# Substitutions in a minibinder against a PTS EIIA protein

The target is the ascorbate-specific PTS system EIIA component from Bacillota.

Target sequence: MLLDRVTLEDIEVNLKAEDWREAIQMSARLLLERGAIKESYIDGMIQSVENNGPYIVIAKHIALAHTRPEFGVIHGGLTFATLADGVAFGSDMFDPVKLIITLAATDSESHLEVLSELAEVLMDEEKVTRLIEANSSQAFYDELTKEG

Starting binder sequence: NENEKNIKKAAKAMAKLEKIIEEGIKKGKSKKEIIEEMDKALDNFDVPFYRFSILAQMIILLMKLMR

In silico complex, binder last:
Amino acid sequence: MLLDRVTLEDIEVNLKAEDWREAIQMSARLLLERGAIKESYIDGMIQSVENNGPYIVIAKHIALAHTRPEFGVIHGGLTFATLADGVAFGSDMFDPVKLIITLAATDSESHLEVLSELAEVLMDEEKVTRLIEANSSQAFYDELTKEG
Amino acid sequence: NENEKNIKKAAKAMAKLEKIIEEGIKKGKSKKEIIEEMDKALDNFDVPFYRFSILAQMIILLMKLMR
């Protein structure tokens, strides 16, 4: 399962971003630094939100940061970042965003499995609250990977 | 404008997927079957930038409904 491969190196907590553009940039930094994505992927995500609206905000407090892989995915990756202060993305239903999940994927067929695994976590609102409130990457990781 | 057109297209796609969920649950289909039907149905909509976001939202809804 994809979530079984998540490590502490895929998690950042309490990032301080002033706006949604900075939140995307900061949240994607781990993938950029490890060579999973090019800078153009980050630019592509921001440009897509500017052009199409905050479509990446998918549930209360949660954004799934992604765009089309031709913008600069080198290999797959999944990271989790929480924001110290909630950030408005312009979603009337779901703002402020407090958890950004960054997805780099190379194959649209494999995305159903990733989305299904994420949905099992994200459907549990009490678990999401505990993830958002985690004060360390270790606390986030323990909550993300615990059964039940 | 163009953003308003895209929002309306996304709303139509989401409405279709909601029906797929509703009918699939009524017919006793598995979560996997319903998810695959939703993904395939999106081929009929011009929502290339919204596709993953629509799927993510609808899969979350499906999981909540089948709990």

Every structure and binding outcome here is computed rather than measured.

## Trial 1

Problem: Is the binder's Phe49→Leu variant predicted to bind the target more strongly than the starting design?

Solution: Yes, its predicted binding is stronger. On the binder's third helix, Phe49 lies against target Asn52 and Arg68. Leucine keeps the first partner and trades the second for target Tyr55, suggesting that a smaller, branched side chain fits better beside that ring. This variant becomes the baseline.

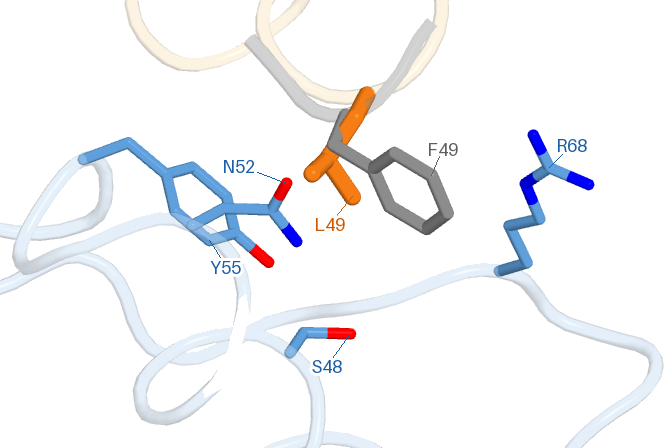
Phe49→Leu is shown with the old side chain gray, the new one orange, and target Ser48, Asn52, Tyr55 and Arg68 blue. Throughout, dashed lines are the polar contacts of just the one model drawn; the text goes by what most predictions agree on, which may be fewer bonds.

## Trial 2

Problem: Could you tell me whether Asp39→Leu + Ser53→Leu loses or gains predicted affinity relative to the baseline?

Solution: It loses a great deal, and no reliable pose emerges. In the baseline, Asp39 on the binder's second helix hydrogen-bonds to target His111, and Ser53 on its third to the backbone of target Tyr55. Leucine side chains cannot form hydrogen bonds, so either change could be responsible. The baseline stays.

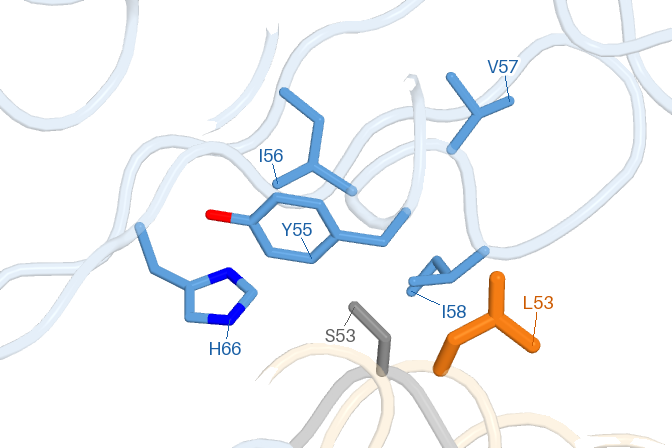
Ser53→Leu is shown with target Tyr55, Val57, Ile58 and His66.

## Trial 3

Problem: Does Asn6→Leu + Ser53→Lys affect how the binder binds?

Solution: It seems to: modelled binding weakens. Binder position 6, on the first helix, loses its faint contact with target Asn52. Lys53 hydrogen-bonds to the target backbone at Val57 instead of Tyr55, and binder Gln57 gains a bond to the backbone of target Ile58. These new bonds apparently fail to compensate, and neither substitution is kept.

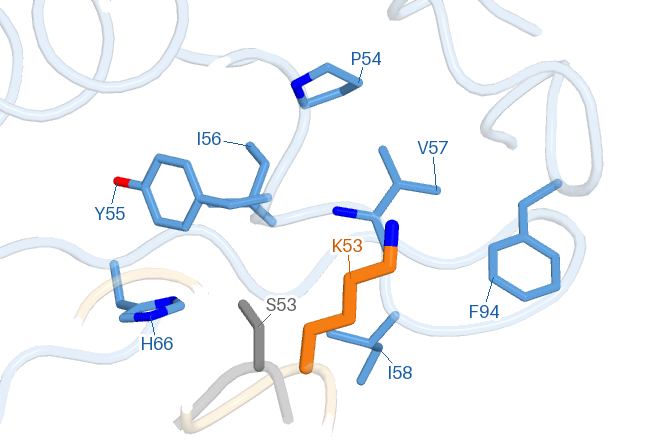
Ser53→Lys is shown with target Tyr55, Val57 and Ile58.

## Trial 4

Problem: Is Lys64→Leu + Arg67→Glu predicted to bind more strongly?

Solution: No, it is predicted to bind more weakly. Both positions, at the binder's C-terminal end, still touch target Met123, but the salt bridge from Lys64 to target Glu125 disappears. Binder Ser53 and Ala56 also lose packing. Removing positive charge and adding negative charge near a glutamate plausibly hurts. The baseline stands.

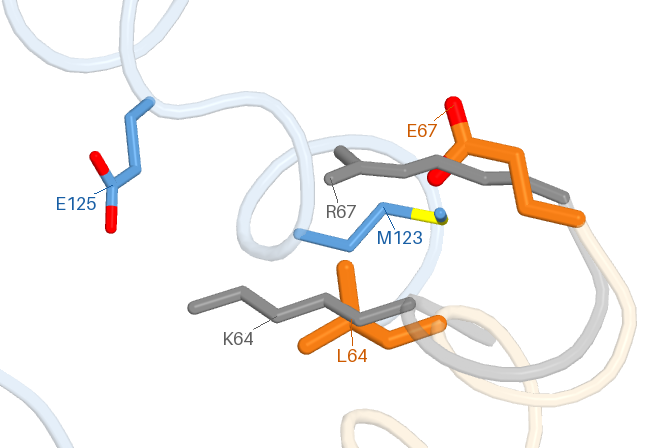
Lys64→Leu + Arg67→Glu is shown with target Met123 and Glu125.

## Trial 5

Problem: Does Leu49→Met + Lys64→Thr gain or lose predicted affinity?

Solution: It loses predicted affinity. Binder Met49 keeps leucine's partners, target Asn52 and Tyr55, whereas the short, neutral Thr64 only grazes target Met123 and forms no salt bridge with Glu125. That points toward position 64 without isolating it. The pair is set aside.

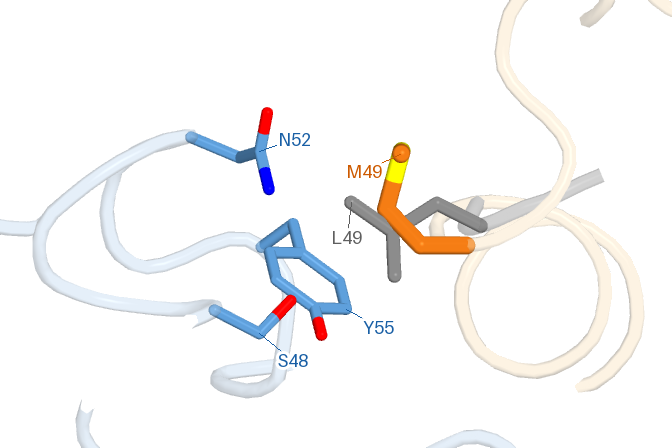
Leu49→Met is shown with target Ser48, Asn52 and Tyr55.

## Trial 6

Problem: Tell me, does Ile7→Arg + Lys64→Arg affect binding?

Solution: It seems to: computed binding improves. Binder Arg64 keeps the salt bridge with target Glu125 and adds hydrogen bonds to the target backbone at Leu122 and Met123, as arginine's broad guanidinium group allows. Binder position 7, previously without a steady partner, now brushes target Asn52. Elsewhere, binder Asn3 bonds to the backbone of target Asn51, and binder Leu49 reaches target Ser48. The two contributions cannot be separated, and both substitutions enter the baseline.

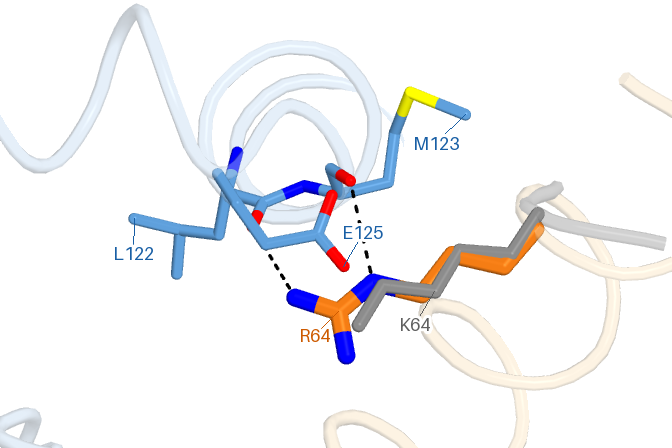
Lys64→Arg is shown with target Leu122, Met123 and Glu125.

## Trial 7

Problem: Is Asn3→Gly + Phe52→Lys expected to bind more strongly?

Solution: Yes, stronger binding is predicted. Binder Gly3 gives up the hydrogen bond to target Asn51. On the third helix, Lys52 loses target His111 but keeps His66, Leu103 and Leu115, presumably through its hydrocarbon stem. Binder Leu49 gains target Thr67, yet the contacts do not clearly explain the improvement. Both substitutions are carried forward.

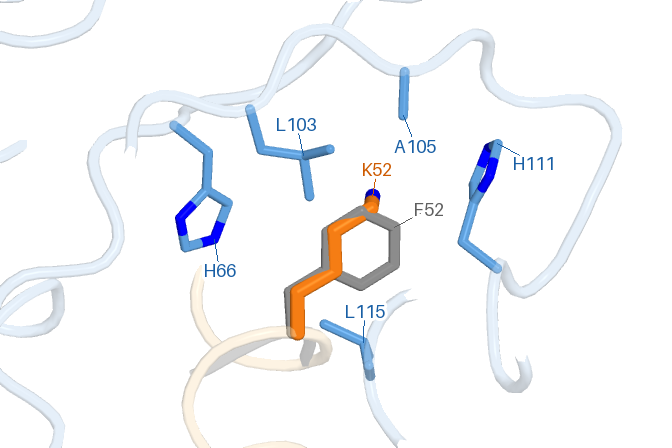
Phe52→Lys is shown with target His66, Leu103, His111 and Leu115.

## Trial 8

Problem: Would you say Ser53→Trp + Gln57→Ile loses or gains predicted affinity?

Solution: It loses heavily. Binder Trp53 keeps the backbone bond to target Tyr55, adds one to Val57 and rests against Ile56 and Ile58. Binder position 57 still meets target Ile58, but binder Leu49 loses target Ser48 and Thr67. Perhaps the bulky indole gains its contacts by displacing the helix. The baseline holds.

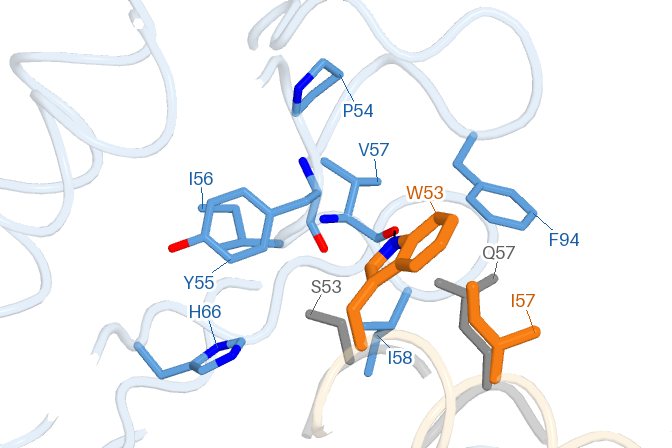
Ser53→Trp + Gln57→Ile is shown with target Tyr55, Ile56, Val57 and Ile58.

## Trial 9

Problem: Does Glu18→Asp + Ile59→Leu make a difference to binding?

Solution: It seems to: predicted binding weakens sharply, with no dependable pose. Glu18, on the binder's first helix, has no steady target contact, while Ile59 on the third sits against target Leu115 and Ala119. Isoleucine's branching may matter there, but the contacts leave so large an effect from such conservative changes unexplained. Neither is kept.

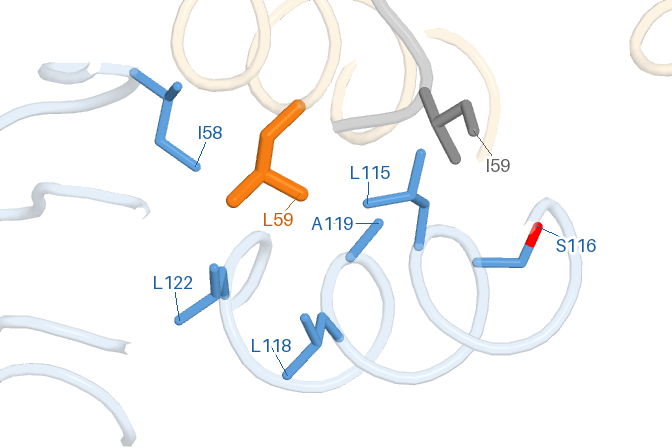
Ile59→Leu, laid onto the baseline's pose, is shown with target Leu115, Ser116 and Ala119.

## Trial 10

Problem: Is Leu55→Tyr + Arg64→Asn predicted to bind more strongly?

Solution: No, its predicted binding is far weaker. Binder Tyr55 keeps leucine's partners, target Leu112 and Leu115. Asn64 loses both backbone hydrogen bonds and the salt bridge to target Glu125, and binder Met63 loses target Ser116. Asparagine probably lacks the reach and charge for this site, though tyrosine's bulk may also contribute. The baseline is unchanged.

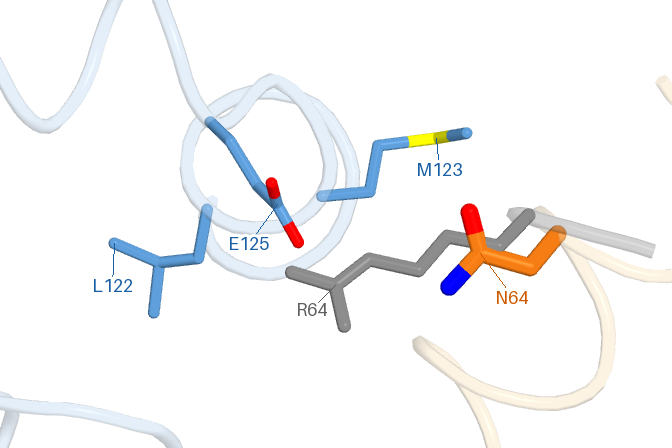
Arg64→Asn is shown with target Leu122, Met123 and Glu125.

## Trial 11

Problem: Can you tell me whether Ala56→Leu loses or gains predicted affinity?

Solution: Neither gain nor loss is evident. Binder Ala56 touches only target Ile58, while leucine also reaches target Leu64, Leu115, Leu118, Ala119 and Leu122. However, binder Leu55 and Met63 lose target Leu112 and Ser116, respectively. Filling this hydrophobic hollow may cost as much nearby as it earns. Alanine stays.

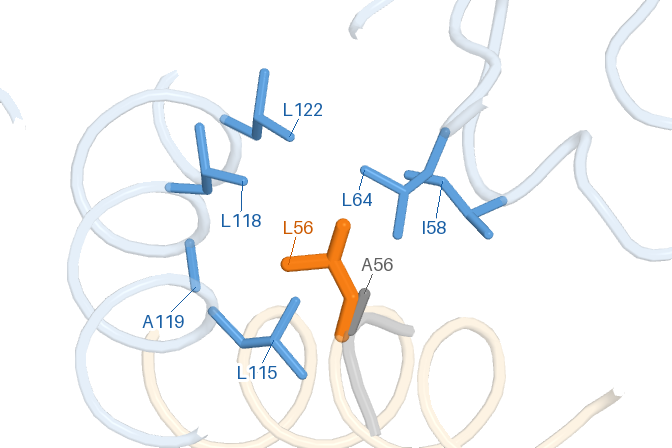
Ala56→Leu is shown with target Ile58, Leu64, Leu115, Leu118, Ala119 and Leu122.

## Trial 12

Problem: Does Asp39→Thr + Ala56→Arg affect binding?

Solution: It seems to: modelled binding is much weaker, and the binder cannot be placed with confidence. In the baseline these positions touch target Leu112 and Ile58, respectively. Arginine would likely push a charge into the hollow that accepts leucine, although threonine, a poor helix former, may share the blame. Both are dropped.

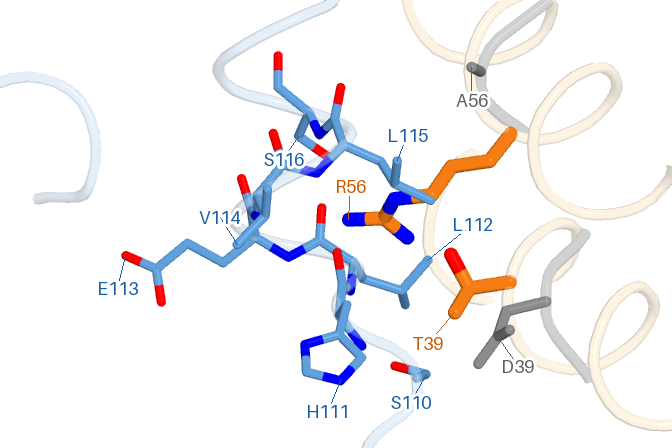
Asp39→Thr + Ala56→Arg, laid onto the baseline's pose, is shown with target His111, Leu112 and Leu115.

## Trial 13

Problem: Is Asp39→Asn predicted to bind more strongly?

Solution: No, the prediction is comparable. Binder Asn39 rests against target Leu112 as aspartate does, while binder Met63 loses target Ser116. The negative charge therefore seems dispensable when size and polarity are preserved. The baseline retains aspartate.

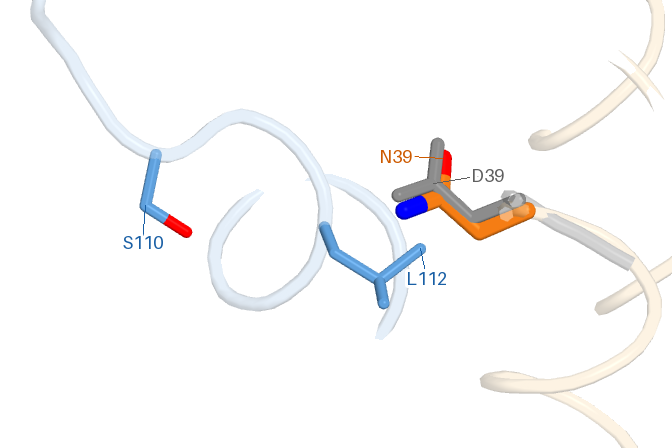
Asp39→Asn is shown with target Ser110 and Leu112.

## Trial 14

Problem: Does Ile35→Ala + Gln57→His lose or gain predicted affinity against the baseline?

Solution: Neither, as it comes out about level. Trimming Ile35 on the binder's second helix leaves only a glancing contact with target Leu112. Binder His57 exchanges packing against target Ile58 for a bond to its backbone and a contact with target Phe94. Binder Met63 loses target Ser116. The effects may cancel or may all be small, and the baseline remains.

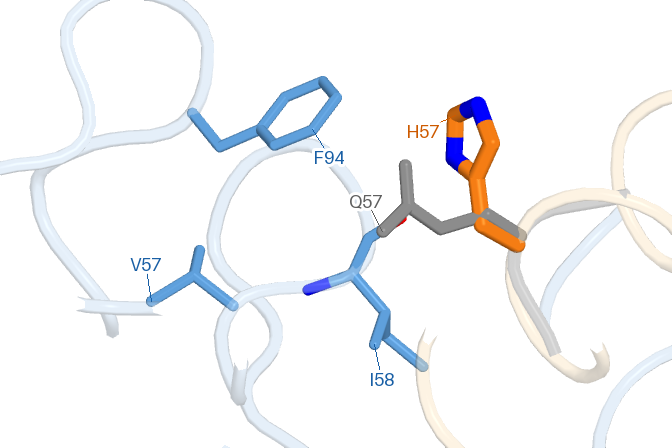
Gln57→His is shown with target Val57, Ile58 and Phe94.

## Trial 15

Problem: Tell me, does Leu49→Val + Ile59→Gln alter binding?

Solution: It seems to: predicted binding weakens. The shorter Val49 keeps target Tyr55 but loses Ser48, Asn52 and Thr67. Binder Gln59 leaves target Ala119 and bonds to the backbone of target Ser116, while binder Lys52, Leu55 and Arg64 also lose interactions. Reduced reach and a polar amide on a hydrophobic surface are both plausible causes. Neither substitution is adopted.

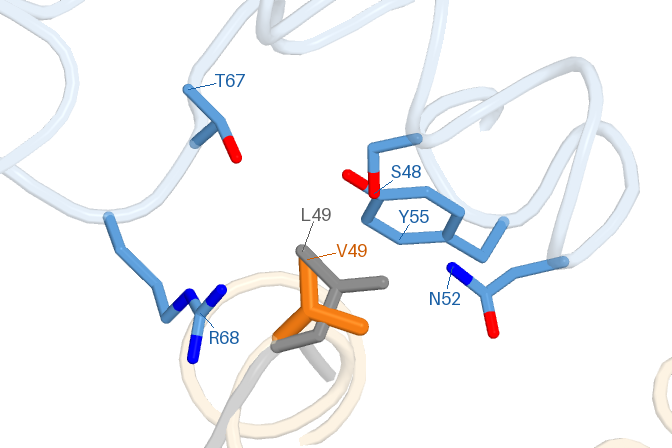
Leu49→Val is shown with target Ser48, Asn52, Tyr55 and Thr67.

## Trial 16

Problem: Is Gln57→Met expected to bind more strongly?

Solution: No, its computed binding is similar. Binder Met57 keeps target Ile58 and adds Phe94, while binder Met63 loses target Ser116. Extra hydrophobic contact here seems to buy little, and glutamine stays.

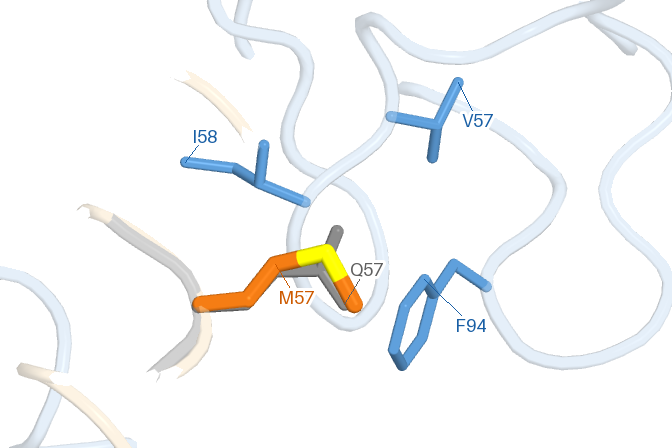
Gln57→Met is shown with target Val57, Ile58 and Phe94.

## Trial 17

Problem: Could you say whether Glu36→Ile + Asp39→Pro loses or gains predicted affinity?

Solution: It loses by a wide margin. Binder position 36 still skims target Leu112 and position 39 still lies against it, while binder Lys52 loses target Leu115. These contacts explain little. Proline lacks the backbone amide hydrogen that helices rely on, so it may distort the second helix. The baseline is kept.

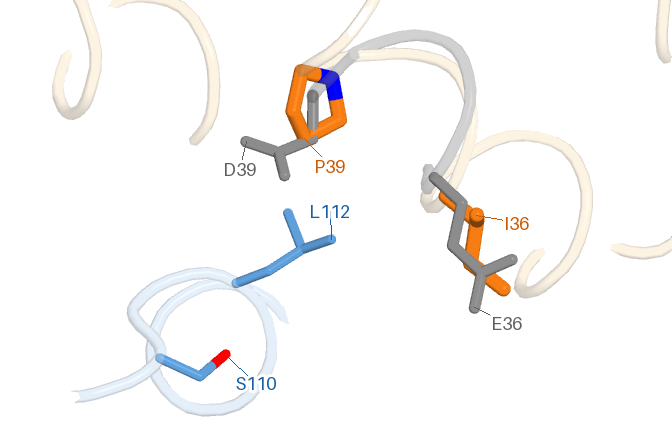
Glu36→Ile + Asp39→Pro is shown with target Ser110 and Leu112.

## Trial 18

Problem: Does Ser53→Trp + Met63→His affect binding?

Solution: It seems to: predicted binding falls steeply. Binder Trp53 again adds contacts with target Ile56, Val57 and Ile58, while His63 keeps target Ala119, Glu120 and Met123 but loses Ser116. Binder Asn6 and Arg64 lose hydrogen bonds to target Asn52 and Leu122, respectively, and binder Leu55 leaves target Leu112. Crowding by tryptophan would fit both trials that include it, though neither tests it alone. The baseline stands.

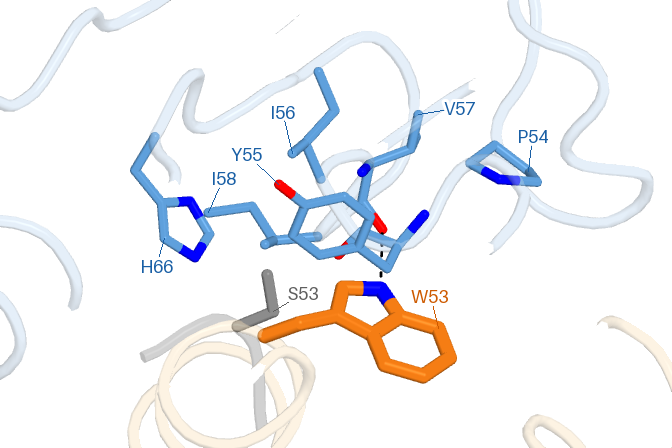
Ser53→Trp is shown with target Tyr55, Ile56, Val57 and Ile58.

## What this target wants from a binder

The best design is the baseline from trial 7: NEGEKNRKKAAKAMAKLEKIIEEGIKKGKSKKEIIEEMDKALDNFDVPLYRKSILAQMIILLMRLMR

It carries Asn3→Gly + Ile7→Arg + Phe49→Leu + Phe52→Lys + Lys64→Arg. Its interface is modelled with confidence, and its predicted binding is far better than the starting design's.

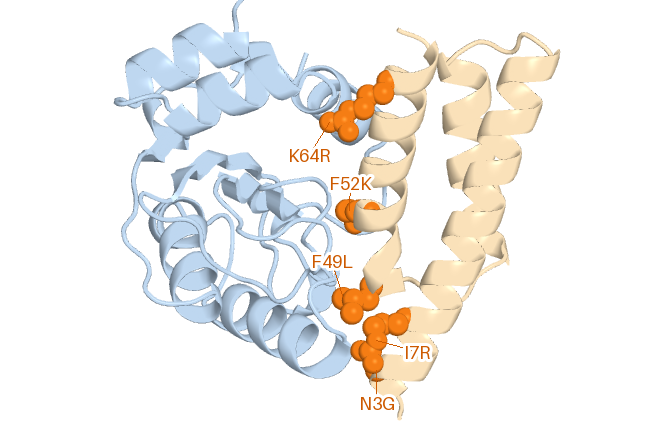
The final complex is shown with the target pale blue, the binder pale orange, and side chains that differ from the start as orange spheres.

The predictions favor an interface carried by the binder's third helix. Its hydrophobic residues Leu55, Ala56, Ile59, Ile60 and Met63 cover target Ile58 and the helical surface from Leu112 to Met123. Near one end, leucine is favored at binder position 49, the only improvement traced to a single substitution, while Tyr50 and the small Ser53 hydrogen-bond to the target backbone at Asn52 and Tyr55. At the other end, binder position 64 appears to need a long, positive side chain facing target Glu125, with arginine also reaching the backbone.

The predictions leave some freedom in the binder: position 52 accommodates lysine, 56 accepts leucine, 39 accepts asparagine, and 57 accepts methionine or, alongside Ala35, histidine. They disfavor variants with larger residues at 53, neutral ones at 64, arginine at 56, proline at 39, or leucine or glutamine at 59, although each of these warnings rests on paired substitutions. Above all, they favor keeping both ends of the third helix seated over adding contacts in its middle.